# Reading a minibinder's interface with GrpE

A glycine, with no side chain, interrupts a leucine-rich helical surface on our target, protein GrpE. The starting design, a 65-residue minibinder of two helices joined by a loop, rests a phenylalanine against it. All structures and binding effects here are computed, not measured.

Target sequence: MNQDHPECDSEELTQNSPETDPLKVEVETLRGEIASIKADVLRERAELENQRKRLIRDVEQARKFANEKLLGELLPVFDSLDAGLTASGSEPSPLRDGLELTYKQLLKVATDNGLMLLDPVGQLFNPEHHQAISQTEVTDVEPGYVIQVFQKGYLLNERLLRPALVVVAKQD

Starting binder: SLSPEEKRKIIAVFRRPLPVLKKMYRLLQRMFKNGEDSPELVQQLMALFAKLIAFYEQGIRMLQQ

The two are predicted to dock like this:
């Protein structure tokens, strides 16, 4: 009976036989399983987040497309409002102030929904957004700059709906 | 003090947007009634178009007096 030496056998086995200790092997096996489960969870989280990001993008694109036709129909409205404000002159009145405020509010709603105004007076001519209808010599503007905007242009969701029609300064 | 010819020219300019504004307002009313996408955008636009129509009609009435 080895009741007087219980520690000797277990301590020697533990210290001198690291590959044959069944408890150490079980601990390493469980550590490996835990690491594998953690890796699987992280991979599944990444896959779910990628799916979530794709769905959010798909919903946003669907909303932009549904609004695109409606917002594009605002272009003739903006043209008509610009003409009306010009025809009423520059003198302030309660009627003119109300029209101008409401026009600015309408423009803000449109720009909050992806419309961008192109009104490039004093900017360098940009053939991607502007269309030159004429060139003229001016003494106080560098060649290639927009002197006047004949018709405002618009982008919608980064797509050109209509270029700005401009007069560009030309070189002498 | 505007001449009658000047009033007629200004009234003609004020009348040009009204058909487009009213067409758009009717479209917005149908979209809202049918529960189509973007009800908040449609409501904002309806309110603004109603104001625009009212201002242009008021301007015409004032010039016709």
């Amino acid at each position: 009976m080895n009741q007087d030496h219980p520690e000797c056998d277990s301590e020697e086995l533990t210290q001198n036989s690291p590959e044959t200790d069944p408890l150490k092997v079980e601990v390493e096996t469980l550590r490996g399983e835990i690491a594998s489960i953690k890796a699987d969870v992280l991979r599944e989280r990444a896959e779910l987040e990628n799916q979530r990001k794709r769905l959010i993008r798909d919903v946003e694109q669907a909303r932009k497309f549904a609004n695109e036709k409606l917002l594009g129909e605002l272009l003739p409205v903006f043209d008509s409002l610009d003409a009306g404000l010009t025809a009423s002159g520059s003198e302030p009145s309660p009627l003119r102030d109300g029209l101008e405020l409401t026009y600015k509010q309408l423009l803000k709603v449109a720009t909050d929904n992806g419309l961008m105004l192109l009104d490039p007076v004093g900017q360098l001519f940009n053939p991607e957004h502007h269309q030159a209808i004429s060139q003229t010599e001016v003494t106080d503007v560098e060649p290639g700059y927009v002197i006047q905007v004949f018709q405002k242009g618009y982008l919608l969701n980064e797509r050109l709906l209509r270029p700005a029609l401009v007069v560009v300064a030309k070189q002498d | 003090s505007l001449s009658p010819e000047e009033k007629r020219k200004i009234i003609a300019v004020f009348r040009r947007p009204l058909p487009v504004l009213k067409k758009m307002y009717r479209l917005l009313q149908r979209m809202f009634k049918n529960g189509e996408d973007s009800p908040e955008l449609v409501q904002q636009l309806m309110a603004l178009f109603a104001k625009l129509i009212a201002f242009y009609e008021q301007g015409i009435r004032m010039l016709q007096q």

Each candidate swaps binder residues in the template, the best design so far, and is compared with it.

## Candidate 1

In helix 2, L41 touches target N67, L70 and N113, while Y56 meets target L81 and L99. Is binding lost with L41->K and Y56->L? Yes, predicted binding declines. No reliable pose emerges, and this pair alone cannot show which swap is responsible.

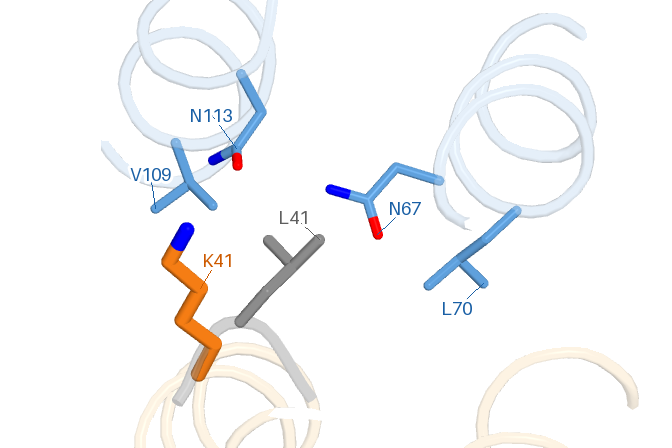
L41->K laid onto the template's pose near target N67, L70 and N113, with the old side chain gray, the new orange and target residues blue. Dashes in these pictures mark polar contacts in a single prediction; some don't hold up in repeat predictions, and the text doesn't count them.

## Candidate 2

F49 in helix 2 lies against target L74, V77 and L106. How would you describe the impact of F49->P? Strongly negative, the prediction says. The binder's placement becomes uncertain, probably because proline disrupts the helix's backbone hydrogen bonding.

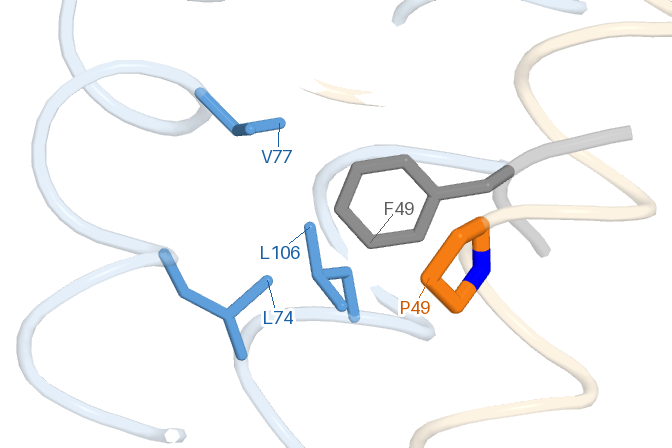
F49->P near target L74, V77 and L106.

## Candidate 3

L28 in helix 1 rests on target L70. Following L28->W, how does the binder compare with the template? It is predicted to bind worse. No clear pose remains; tryptophan may be too bulky here.

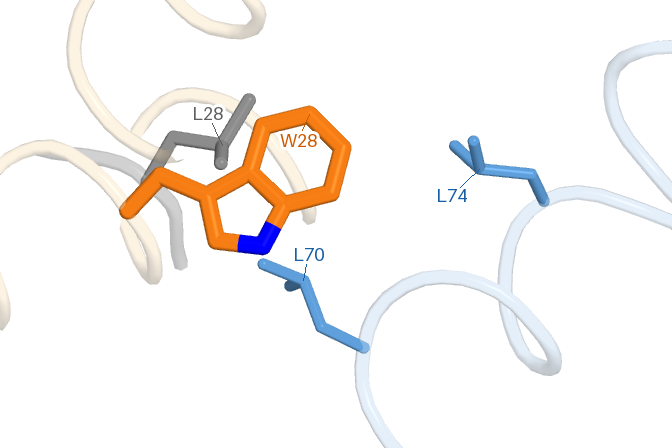
L28->W near target L70 and L74.

## Candidate 4

K51 in helix 2 leans on target T102. Is binding lost with K51->W? Yes, modelled binding declines. The complex is uncertain, but a rigid ring may suit this polar edge less than flexible lysine.

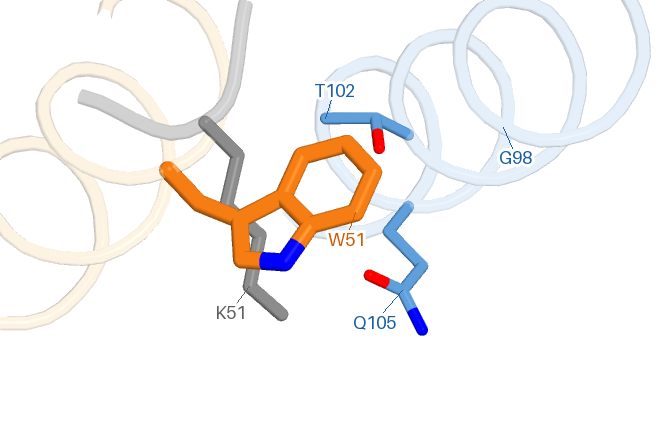
K51->W near target G98, T102 and Q105.

## Candidate 5

L21 in helix 1 grazes target V77. What is the impact of L21->K? Negative, by prediction. The binder finds no dependable position, perhaps because charge is costly beside a hydrophobic surface.

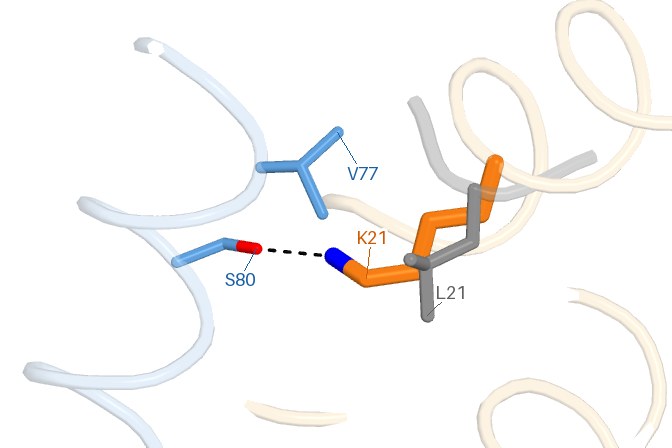
L21->K near target V77 and S80.

## Candidate 6

Binder L41 nestles among target N67, L70 and N113. How does L41->Q compare with the template? It is expected to bind worse. Its pose is unresolved. Like lysine, glutamine brings a polar tip where hydrophobic packing seems preferred.

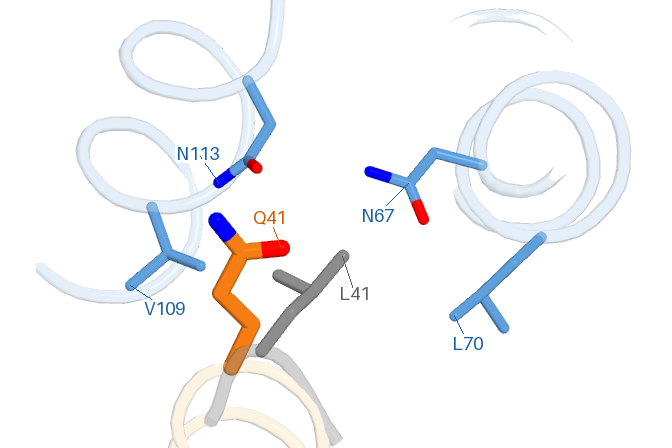
L41->Q laid onto the template's pose near target N67, L70 and N113.

## Candidate 7

Binder L28 contacts target L70. Is binding lost with L28->Y? Yes, computed binding declines. No convincing pose appears, again suggesting too little room for an aromatic ring.

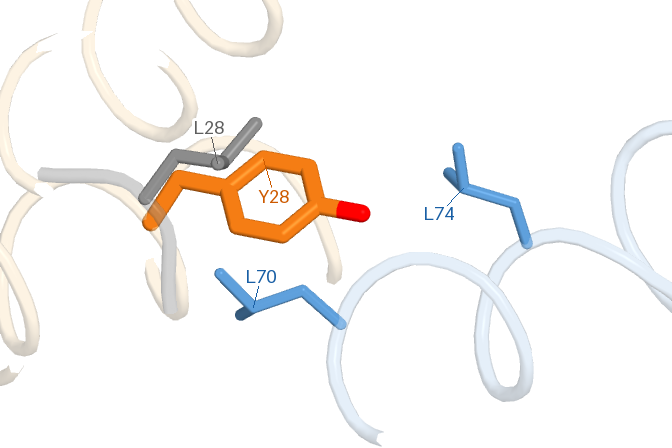
L28->Y near target L70 and L74.

## Candidate 8

L52 in helix 2 meets target T102. How would you describe the impact of L52->S? The predicted effect is negative. Placement is unreliable; small, polar serine probably leaves a gap in the packing.

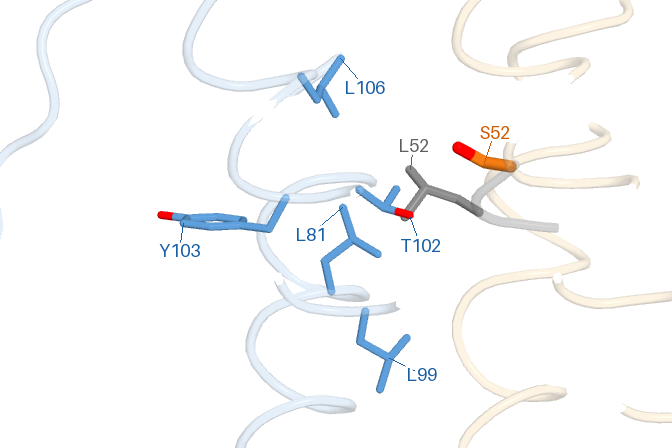
L52->S near target L81, L99 and T102.

## Candidate 9

Binder F49 covers target L74, V77 and L106, and binder Y56 touches target L81 and L99. Following F49->V and Y56->L, how does the binder compare? It is predicted to bind better, and becomes the template.

V49 makes no lasting target contact, and L56 keeps only target L99. In helix 1, however, V13 gains target G84 and L21 settles against target V77. Smaller side chains may let that helix approach, though neither swap can be credited alone.

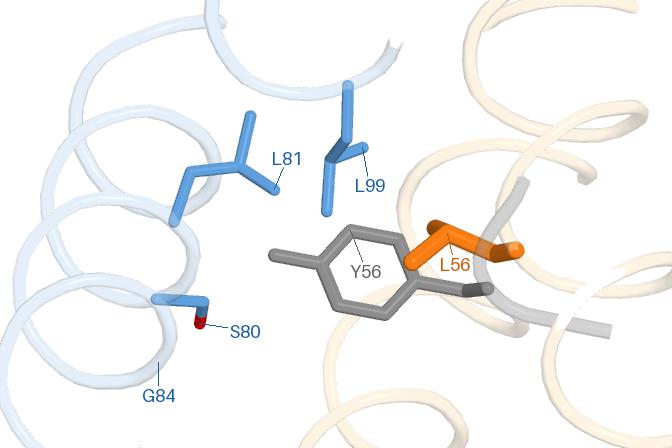
Y56->L near target L81, G84 and L99.

## Candidate 10

V42 in helix 2 only brushes target L70. Is binding lost with V42->I? Yes, predicted binding falls sharply. No trustworthy pose remains, and the contacts do not explain why one extra carbon costs so much.

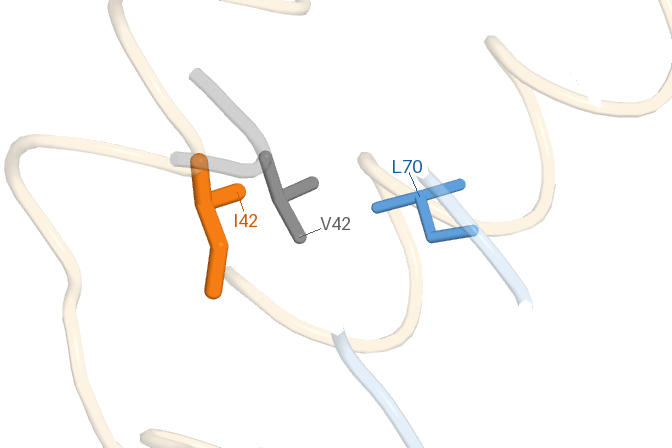
V42->I near target L70.

## Candidate 11

In helix 2, Q44 now skims target V109, while L52 touches target L81 and T102. What is the impact of Q44->R with L52->F? Strongly negative, as modelled. The pose is uncertain; added charge, added bulk or both could be responsible.

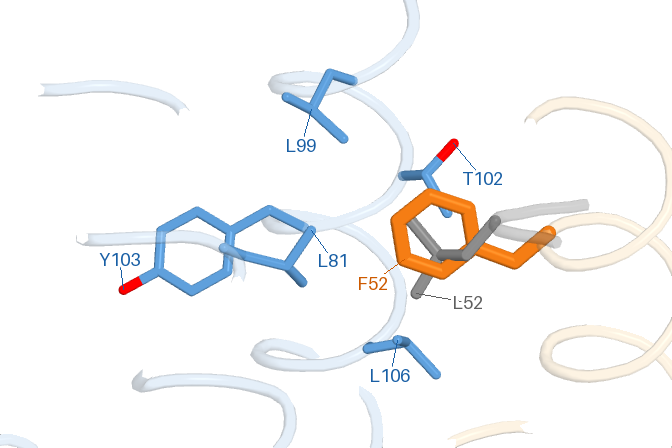
L52->F near target L81, T102 and L106.

## Candidate 12

D37, in the binder's loop, has no persistent target contact. How does D37->G compare with the template? It is predicted to bind far better, and is carried forward.

G37's backbone hydrogen-bonds to target R63. Binder S38 now bonds to target N67 through backbone instead of side chain, and binder M24 gains target V77. Glycine's flexibility may let the loop fit more closely, and removing a charge could also help.

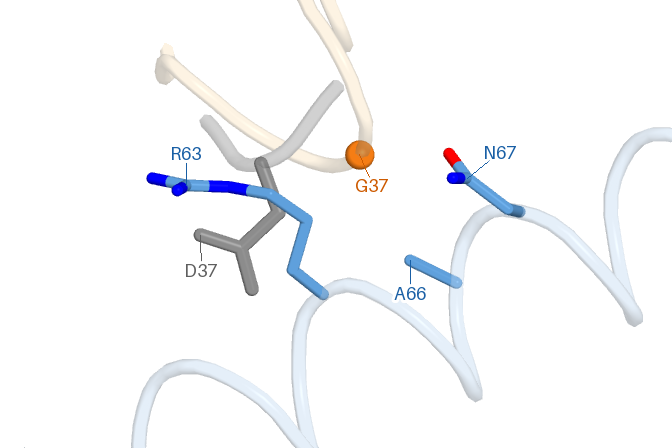
D37->G near target R63, A66 and N67.

## Candidate 13

L48 in helix 2 sits against target T102, Q105 and L106. Is binding lost with L48->M? Yes, expected binding declines.

Methionine trades target T102 for V109. Binder L63 gains target L95, but binder P17, K51 and L56 lose target S80, T102 and L99, respectively. The longer side chain may shift the whole fit.

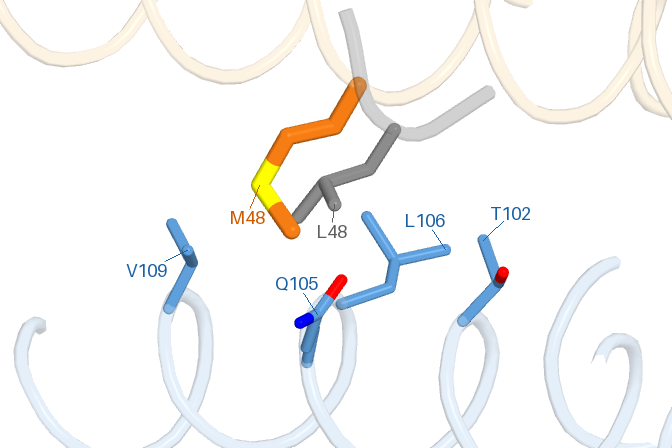
L48->M near target T102, Q105, L106 and V109.

## Candidate 14

Loop residue S38 makes a backbone hydrogen bond to target N67. How would you describe the impact of S38->D? Negative, in the prediction. That bond survives, but binder M24 loses target V77 and binder L27 loses target E73. An altered loop may displace helix 1.

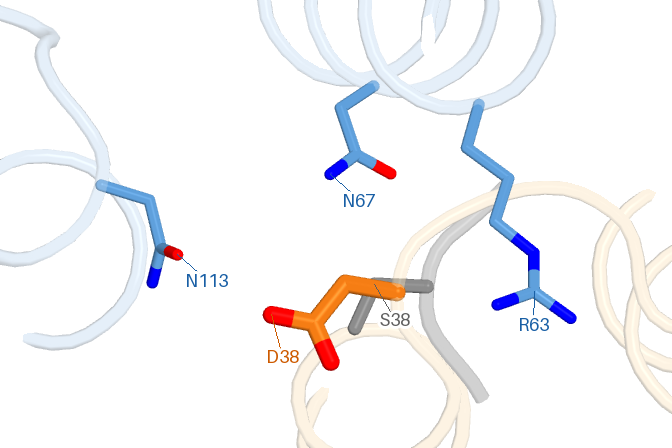
S38->D near target R63, N67 and N113.

## Candidate 15

Binder L28 touches target L70, while F55 in helix 2 spans target L95, G98, L99 and T102. Following L28->F and F55->M, how does the binder compare? Its predicted binding is far worse.

F28 retains its contact, but M55 loses target L95 and T102. A flat ring may cover the glycine hollow better, and position 28 may again be crowded. The two effects cannot be separated.

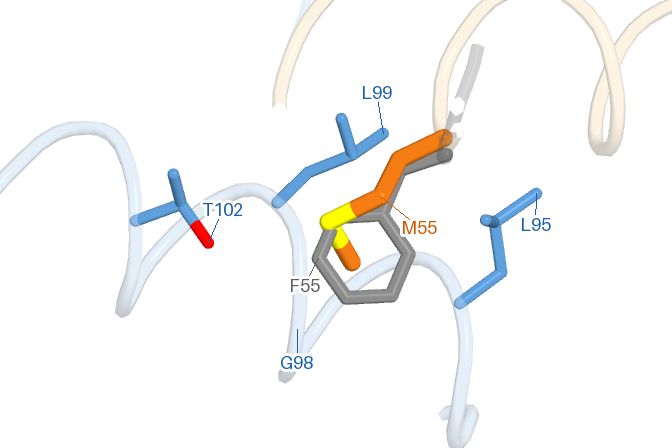
F55->M near target L95, G98, L99 and T102.

## Candidate 16

Binder L52 contacts target L81 and T102. Is binding lost with L52->F alone? Yes, computed binding declines.

The ring adds target L99 and L106, and binder R16 gains target A83 and a backbone hydrogen bond to S80. Meanwhile, binder V13 slides from target A87 to S88, and binder P17 and K51 lose target S80 and T102. The extra bulk seems to disturb the surrounding fit.

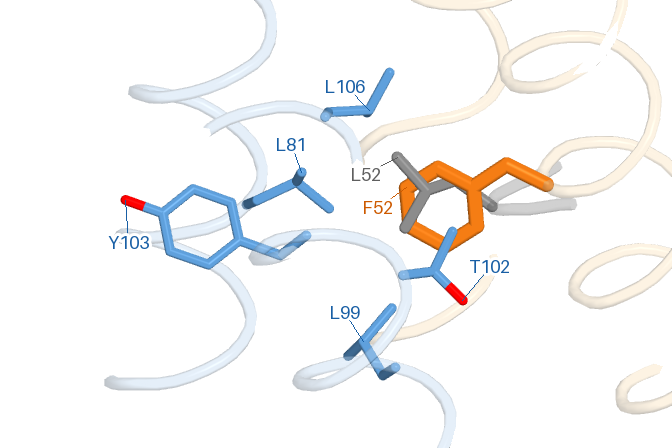
L52->F near target L81, L99, T102 and L106.

## Candidate 17

Binder S38 holds target N67 through a backbone hydrogen bond. What is the impact of S38->Q? The modelled effect is negative. Glutamine keeps that bond, adds another and presses against N67, but binder M24 loses target V77. As with aspartate, the cost may lie in helix 1.

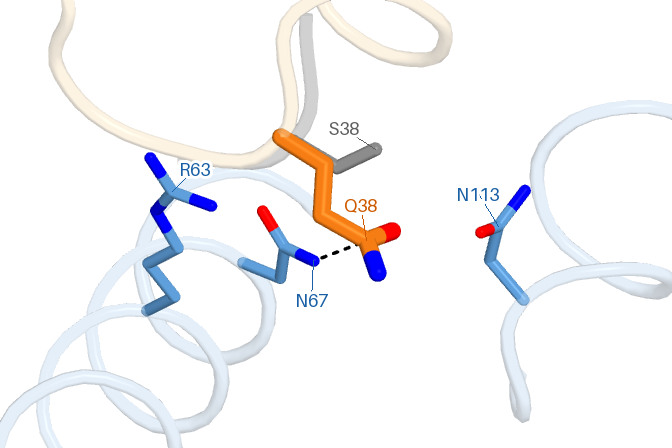
S38->Q near target R63, N67 and N113.

## Candidate 18

Q43 in helix 2 has no regular partner on the target. How does Q43->K compare with the template? It is predicted to bind comparably, so the template stays. Lysine finds no partner either, which probably explains the tolerance.

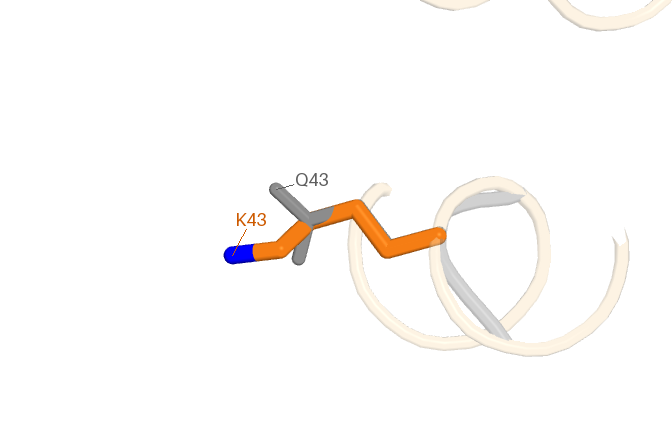
Q43->K, with no target residue near enough to draw.

## Candidate 19

L45 in helix 2 touches target L70, L74 and V109. Is binding lost with L45->V? No, predicted binding improves, and the swap is kept. Valine contacts target L106 instead. A shorter hydrophobic side chain may let the helices seat more comfortably.

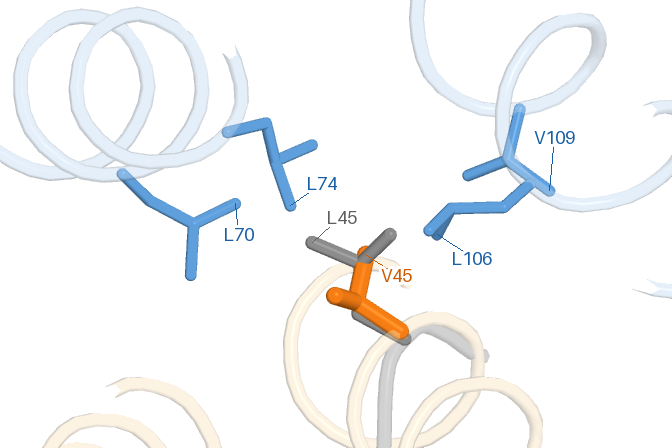
L45->V near target L70, L74, L106 and V109.

## What GrpE wants from a binder

Candidate 19 is the best design overall, carrying D37->G, L45->V, F49->V and Y56->L. It is predicted to bind far better than the start.

Final binder: SLSPEEKRKIIAVFRRPLPVLKKMYRLLQRMFKNGEGSPELVQQVMALVAKLIAFLEQGIRMLQQ

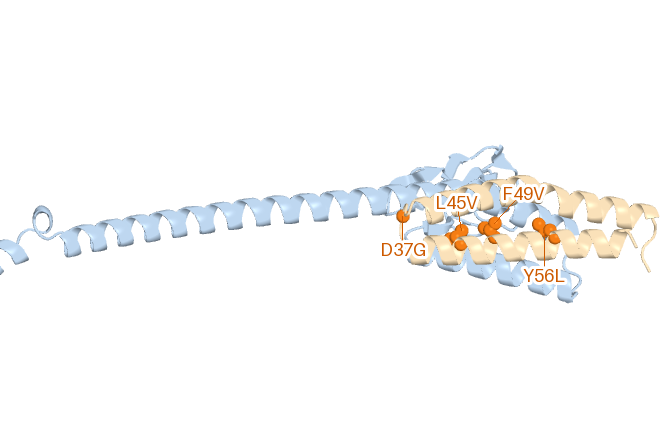
The final complex, with GrpE pale blue, the binder pale orange and side chains that differ from the start as orange spheres.

The predictions favor a hydrophobic face with carefully sized side chains. On helix 1, V13, P17, V20, M24, L28 and M31 follow the target from A87 back to A66. On helix 2, leucine is favored at 41 (against target L70), 48 (target L106) and 52 (target L81 and T102). F55 covers target G98, though its ring is never tested alone. Valine is favored at 45, as are V49 and L56 together.

In the binder's loop, the predictions favor glycine at 37 and serine at 38. The final model shows S38 making both kinds of hydrogen bond to target N67, but no steady G37 bond to target R63, so loop shape may matter more than that bond.

The predictions disfavor proline at binder position 49, aromatic rings at 28, 51 and 52, polar replacements for the leucines at 21, 41 and 52, isoleucine at 42 and methionine at 48. A larger side chain that gains local contacts can still worsen the overall fit.